The binder covered a mixed surface on a MoaD/ThiS family protein from Chloroflexota: a hydrophobic patch on the strands, charged side chains around it, and several loops, including the glycine-rich tail. It was a helical minibinder of 65 residues that met this surface with its first two helices. All structures and outcomes here were predicted computationally, and none was measured in an experiment.

Target sequence: MEIKVYATLRPIVGAPSVHLNGASEMTVAQMLAALYEKFPDLKPELHKGREDLHPAIHILINGRDMRYIDGQQTRLSPGDEVRIFPPVGGGRR

Starting binder: QSYREEIAEEIFEAFAEMVRKNRGDKELALQVISPFVKYFRENFASLEPLLKEYTRELIKILLGQ

Modelled complex:
Amino acid sequence: MEIKVYATLRPIVGAPSVHLNGASEMTVAQMLAALYEKFPDLKPELHKGREDLHPAIHILINGRDMRYIDGQQTRLSPGDEVRIFPPVGGGRR
Amino acid sequence: QSYREEIAEEIFEAFAEMVRKNRGDKELALQVISPFVKYFRENFASLEPLLKEYTRELIKILLGQ
Repeated sequence: MEIKVYATLRPIVGAPSVHLNGASEMTVAQMLAALYEKFPDLKPELHKGREDLHPAIHILINGRDMRYIDGQQTRLSPGDEVRIFPPVGGGRR
Repeated sequence: QSYREEIAEEIFEAFAEMVRKNRGDKELALQVISPFVKYFRENFASLEPLLKEYTRELIKILLGQ
């Protein structure tokens, strides 16, 4: 499964995308947990000090925002195209 | 071009790619533009003129112009 990352996430990952081995179907929540284990600095960037994902992040699955599917419980297949757009500080106050 | 404008352009290019990929399904392509506008306003509030320009370009891509 290929996960494309943007903006401030790219320096953390060191590449435009991350490949996760998707032998079985996983949820967005499980994908995020795997990403945080591999790249621990992703979590503070996506949470910005909050317990949950920052509300300004967008995760698109095949062009559709996960919030219009099942949110973090959305199931992902190995062929899905996932894009993560982080909260960018420019909107602050 | 500033660092913030470079990030904004990177985001525009990602959404433009998604619109191009889905031109055969106009409903899906249009649905890509809405999250772009929302994300851009949430994250680049001071760059509204650039949002207008980018949104215009996404519509041109959708229409095959």

Each trial mutated the reference, meaning the best binder so far, and was compared with it.

The first trial combined Arg4Leu and Glu57Arg. Arg4, on helix 1, only grazed target Val88 and Gly89, while Glu57, on helix 3, had no stable contact. The pair was computed to be about neutral and was not kept. Leu4 still brushed target Val88 and Arg57 found no partner, so both were probably too peripheral to matter much.

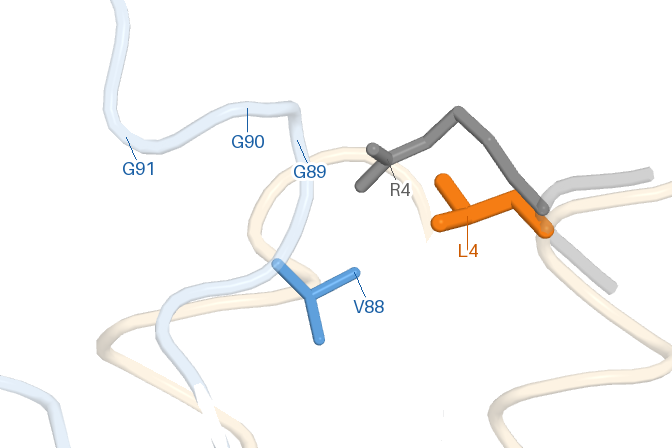
Arg4Leu, with the old side chain in gray, the new one in orange, and target Val88 and Gly89 to Gly91 in blue. Throughout, dashed lines are the polar contacts of just the one model drawn; the text follows the consensus of the predictions, so the two can differ.

In trial 2, Ala14Gln replaced a methyl group resting against target Tyr6 and Phe85, and Glu42Phe removed a hydrogen bond from helix 2 to target His58. Together they were computed to be strongly unfavorable, and the binder could not be placed reliably. Glutamine may have crowded the two rings, although either mutation could have been responsible.

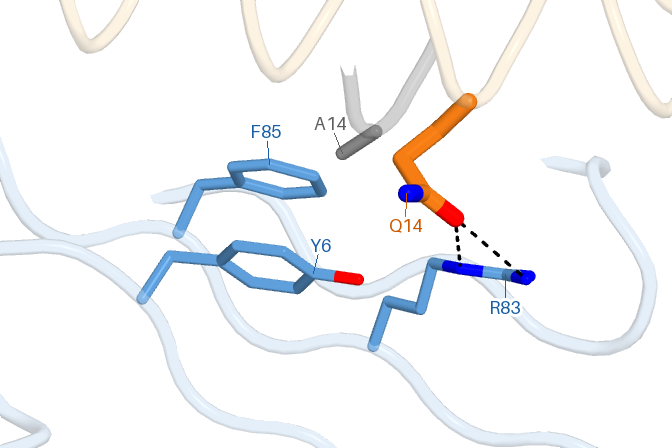
Ala14Gln beside target Tyr6, Arg83 and Phe85.

Trial 3 made Glu10Leu and Phe15Asn on helix 1. Glu10 formed a salt bridge with target Arg10 and a hydrogen bond to the target backbone at Ala7; Phe15 lay against target Leu60 and Phe85. The computed effect was very unfavorable, leaving no trustworthy complex. Both swaps plausibly mismatched their surroundings, offering a hydrocarbon to a charge and an amide to a hydrophobic patch.

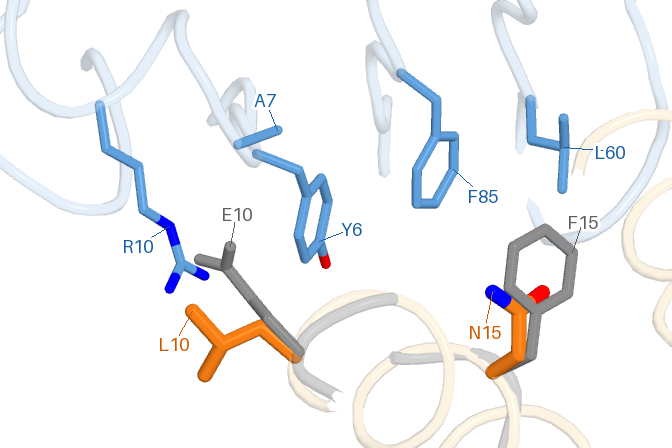
Glu10Leu and Phe15Asn, superposed on the reference pose, with target Ala7, Arg10, Leu60 and Phe85.

Ile11Met stood alone in trial 4, at a helix 1 position touching target Phe85. It was computed to be unfavorable, and the binding mode became uncertain. A compact, branched side chain probably suited this spot better than a longer, flexible one.

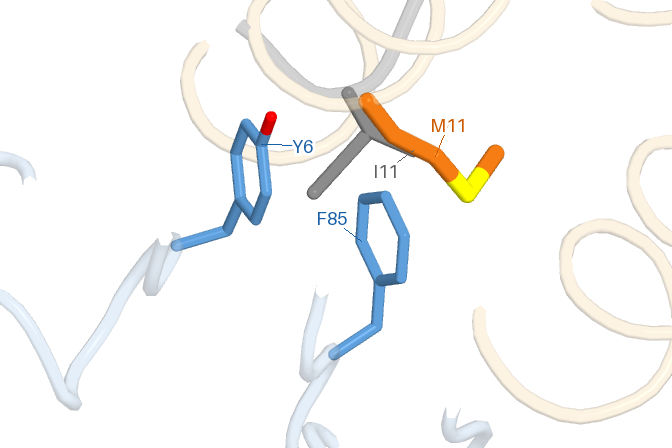
Ile11Met near target Tyr6 and Phe85.

Trial 5 paired Phe15Lys with Lys21His. Phe15 covered target Leu60 and Phe85, while Lys21, further along helix 1, bridged to target Glu81 near the target's positive Lys4 and Arg83. This combination was computed to be highly unfavorable, with no dependable placement. Burying a lysine would be costly, though losing the salt bridge may also have contributed.

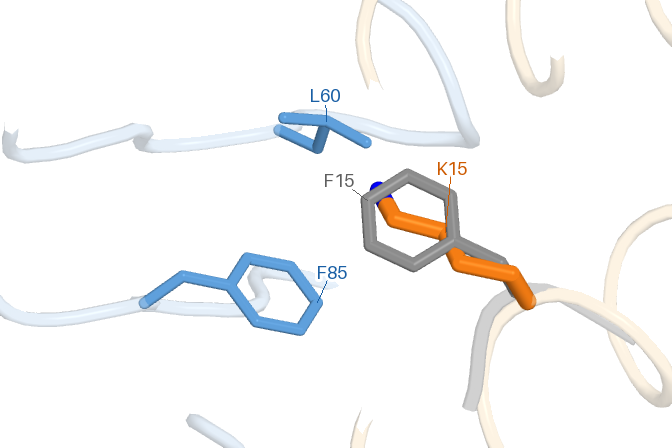
Phe15Lys, overlaid on the reference pose, with target Leu60 and Phe85.

Glu17Gln and Asn43Met followed in trial 6. Glu17, on helix 1, made salt bridges to target Lys4 and Arg83, and Asn43, on helix 2, touched target Val88 and hydrogen-bonded to its backbone. The pair was computed to be unfavorable, and its geometry was unreliable. Each mutation removed a charge or polar group that the target probably used, but their costs could not be separated.

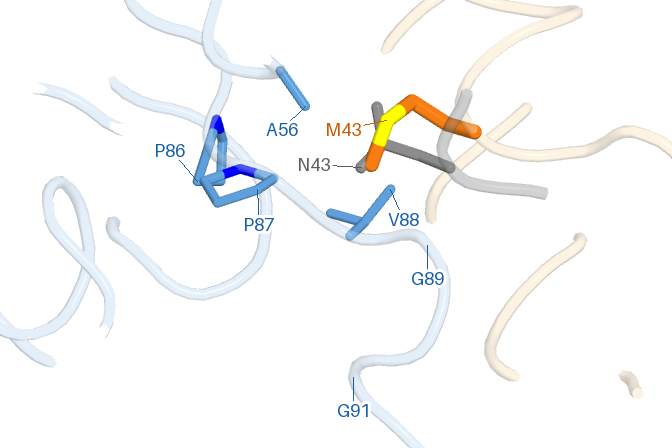
Asn43Met with target Ala56 and Pro86 to Gly89.

Trial 7 made the single mutation Glu42Met, giving up the hydrogen bond to target His58. It was computed to be favorable and became the reference. Met42 settled against target Ala56, and binder Asn43 gained a hydrogen bond to that residue's backbone. This edge apparently preferred nonpolar packing to a carboxylate, which is expensive to take out of water.

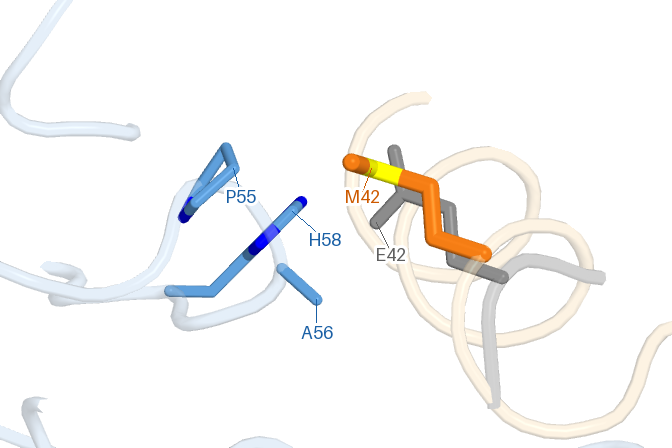
Glu42Met next to target Pro55, Ala56 and His58.

Phe15Ser and Tyr39Phe came together in trial 8. Phe15 contacted target Leu60 and Phe85; Tyr39, on helix 2, leaned on target His58 and Phe85 and hydrogen-bonded to the target backbone at Pro86. The result was computed to be strongly unfavorable, and no credible complex emerged. Losing the ring at 15, the hydroxyl at 39, or both could explain it.

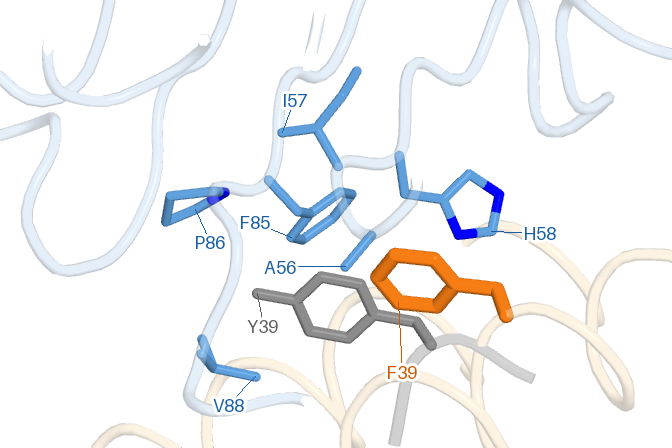
Tyr39Phe among target His58, Phe85 and Pro86.

Trial 9 introduced Ile7Trp on helix 1 and Lys38Glu on helix 2. Ile7 touched target Ala7, and Lys38 lay on target His58, close to the like charge of target Arg67. Computed to be favorable, both mutations joined Met42 in the reference. Trp7 spread across target Ala7, Thr8 and Val88, while Glu38 kept the histidine contact and formed a salt bridge with target Arg67. Binder Ile11, Met18 and Tyr39 also gained contacts with target Tyr6, Gly63 and Pro86, respectively. Broader packing and better charge matching were both plausible causes, and neither was isolated.

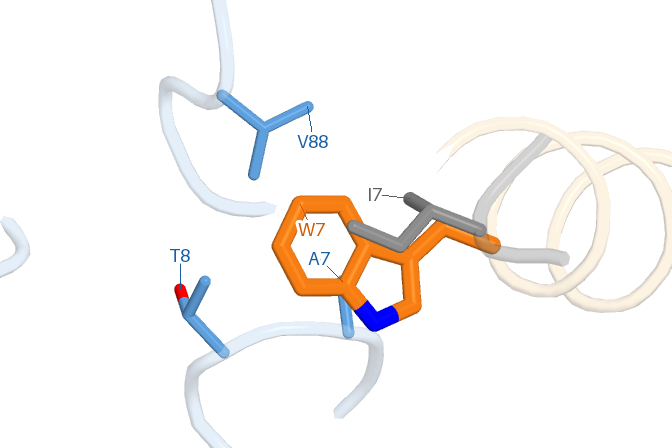
Ile7Trp with target Ala7, Thr8 and Val88.

In trial 10, Ala14Leu enlarged the residue facing target Tyr6 and Phe85, and Tyr39Leu replaced the one engaging target His58, Phe85 and Pro86. They were computed to be very unfavorable, leaving the binder's position unresolved. Leucine may have been too bulky at 14, and at 39 it offered neither a ring nor a hydroxyl.

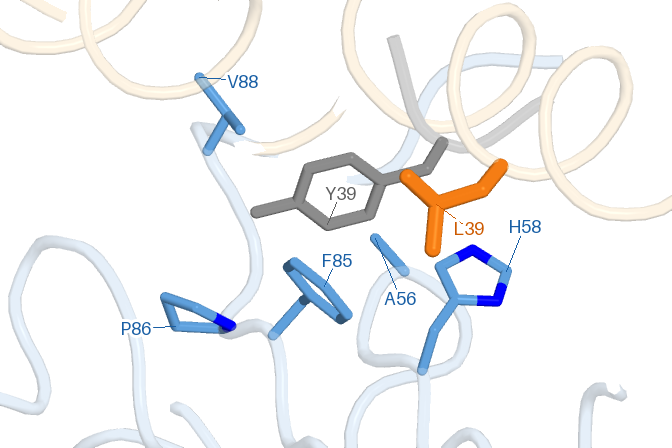
Tyr39Leu near target His58, Phe85 and Pro86.

Trial 11 combined Met18Val with Leu28Tyr. Met18 reached from helix 1 to target Leu60, Gly63 and Arg83, and Leu28, on helix 2, rested on target Arg64. The computed outcome was unfavorable. Tyr28 kept its packing and added a hydrogen bond to the target backbone at Asn62, but Val18 fell short of target Leu60. Binder Val32 and Tyr39 also lost touch with target Gly63 and Pro86, so thinner packing may have outweighed the new bond.

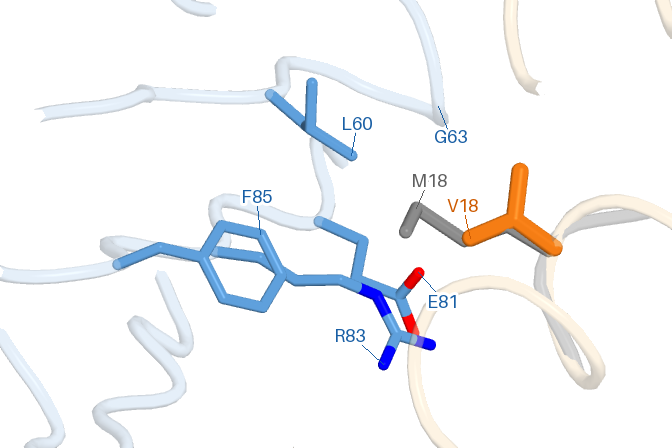
Met18Val with target Leu60, Gly63 and Arg83.

Trial 12 repeated Ile11Met, now in a reference where Ile11 touched both target Tyr6 and Phe85. Here it was computed to be strongly unfavorable. Met11 retained only the phenylalanine contact. That small difference hardly explained so large a penalty, but both trials suggested that shape mattered here beyond hydrophobicity.

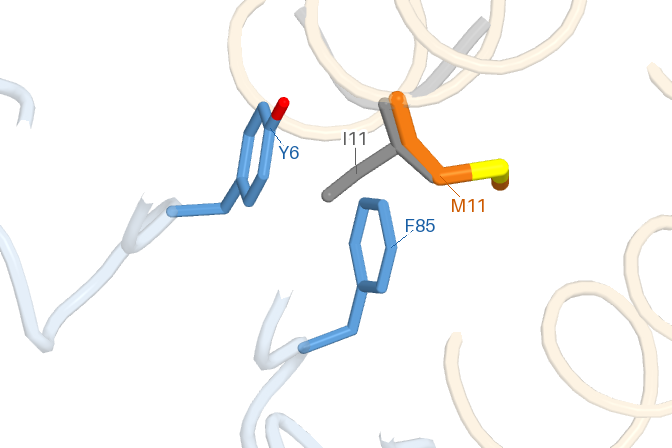
Ile11Met alongside target Tyr6 and Phe85.

Phe15Val, in trial 13, changed only the ring lying on target Leu60 and Phe85. The mutation was computed to be unfavorable. Val15 made no lasting contact, and binder Glu10 lost its packing on target Tyr6 and Arg10 along with its backbone hydrogen bond to target Ala7. Valine was presumably too short, and a need for hydrophobic bulk would also fit the asparagine, lysine and serine variants.

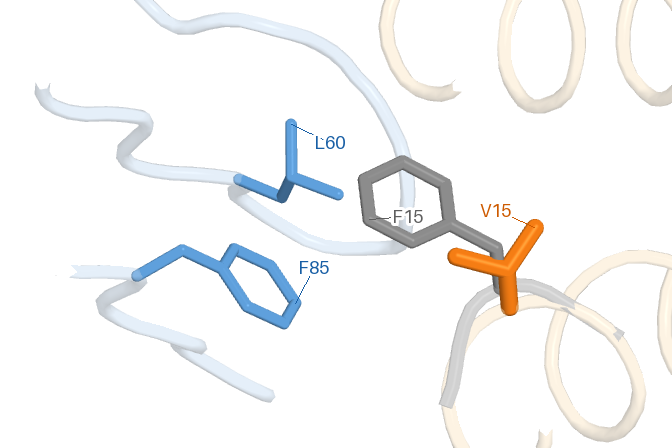
Phe15Val opposite target Leu60 and Phe85.

Trial 14 brought Trp7Arg and Ala14Phe. Trp7 spanned target Ala7, Thr8 and Val88, and Ala14 sat against target Tyr6 and Phe85. The two were computed to be highly unfavorable, with no convincing arrangement of the chains. Every larger residue tried at 14 had fared badly, suggesting a tight space, but each came with a second mutation, here the loss of the tryptophan.

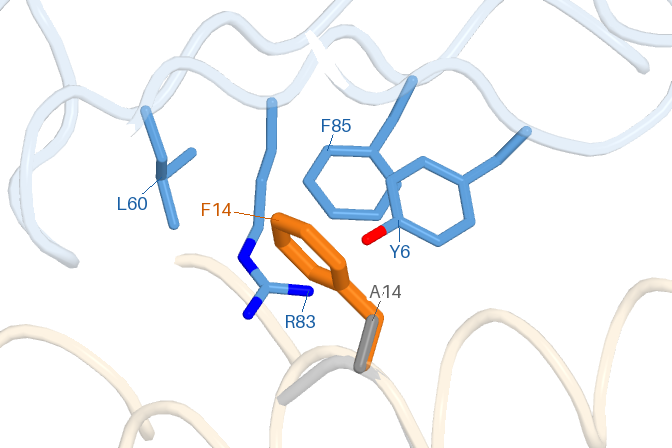
Ala14Phe, placed on the reference pose, with target Tyr6, Leu60, Arg83 and Phe85.

Lys21Glu and Asn43Gln made up trial 15. Lys21 paired with target Glu81 near target Lys4 and Arg83, while Asn43 hydrogen-bonded to the target backbone at Ala56, Val88 and Gly89. This variant was computed to be unfavorable. Glu21 bridged to target Arg83 but now faced the like charge of target Glu81. Gln43 kept the bonds to the tail and touched target Pro87, yet lost target Ala56, and binder Arg4 lost a backbone hydrogen bond to target Val88. Either the new repulsion or the longer amide could have been the cause.

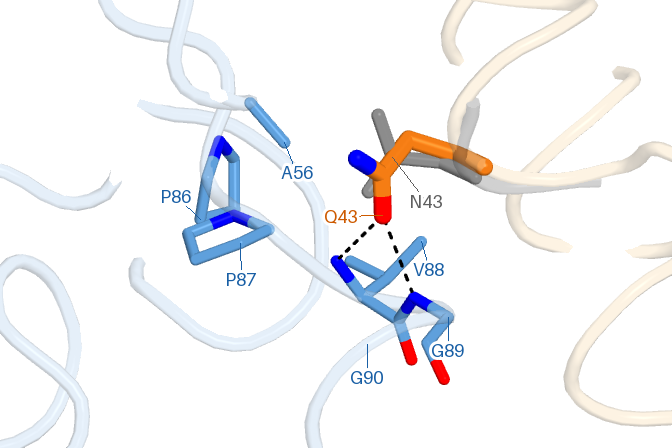
Asn43Gln with target Ala56, Pro87, Val88 and Gly89.

Trial 16 made Leu28Lys and Pro35Thr on helix 2. Leu28 lay against target Arg64, and Pro35 only skimmed target His58 and Asp65. The pair was computed to be favorable and entered the reference. Lys28 hydrogen-bonded to the target backbone at Asn62, and Thr35 reached target Leu60, although binder Ile11 and Tyr39 lost packing on target Tyr6 and Pro86. Either new contact may have helped, as might removing a proline from a helix.

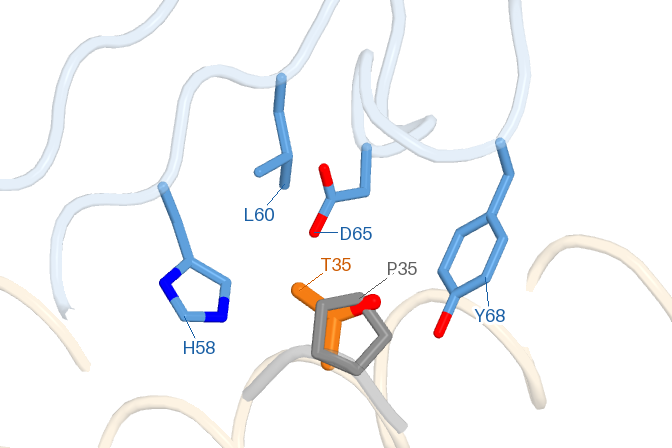
Pro35Thr among target His58, Leu60, Asp65 and Tyr68.

In trial 17, Asn22Ala altered a helix 1 residue with no persistent target contact. It was computed to be essentially neutral, and the reference stayed. Ala22 likewise found no partner, which probably explained the indifference, even though binder Glu17 gained a salt bridge to target Lys4.

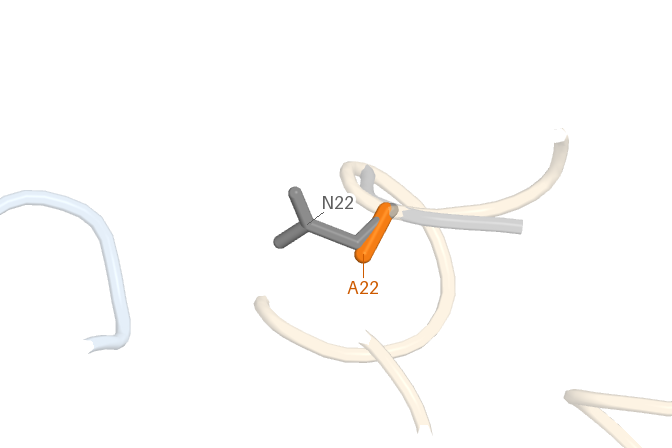
Asn22Ala, with no target residue near enough to be drawn.

The best design was therefore that of trial 16, carrying Ile7Trp, Leu28Lys, Pro35Thr, Lys38Glu and Glu42Met. It was computed to be far more favorable than the start, with a confidently predicted interface.

Final binder: QSYREEWAEEIFEAFAEMVRKNRGDKEKALQVISTFVEYFRMNFASLEPLLKEYTRELIKILLGQ

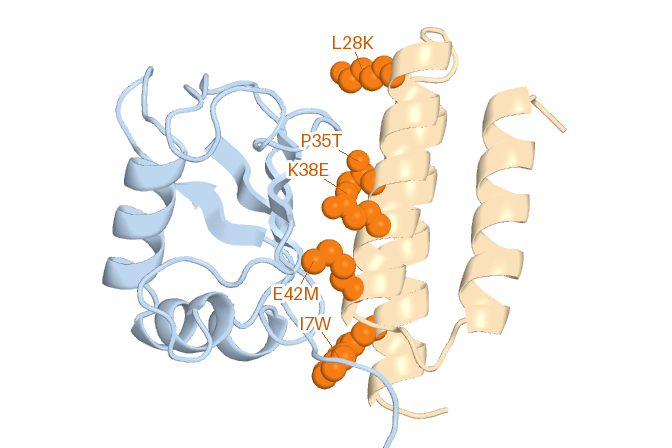
The whole final complex, with the target pale blue, the binder pale orange and the side chains that differ from the start as orange spheres.

The predictions favored a closely fitted hydrophobic center over target Tyr6, Leu60 and Phe85. On the binder, that meant branched Ile11 and a large ring at Phe15, both supported by single mutations. Paired mutations also pointed, less firmly, to small Ala14, long Met18 and Tyr39, with its hydrogen bond to the backbone of target Pro86.

Around that center, the clearest preference was for nonpolar Met42 against target Ala56. The favored binder also had broad Trp7 reaching target Ala7, Thr8 and Val88, Thr35 on target Leu60, and Lys28 and Asn43 bonding to loop backbones. Its charges were complementary, with Glu10, Glu17, Lys21 and Glu38 meeting target Arg10, Arg83, Glu81 and Arg67, respectively. The predictions argued against methionine at binder position 11 and small or polar residues at 15 and, more tentatively, against adding bulk at 14, shortening 18, replacing Tyr39 or Asn43, or disturbing those charge pairs.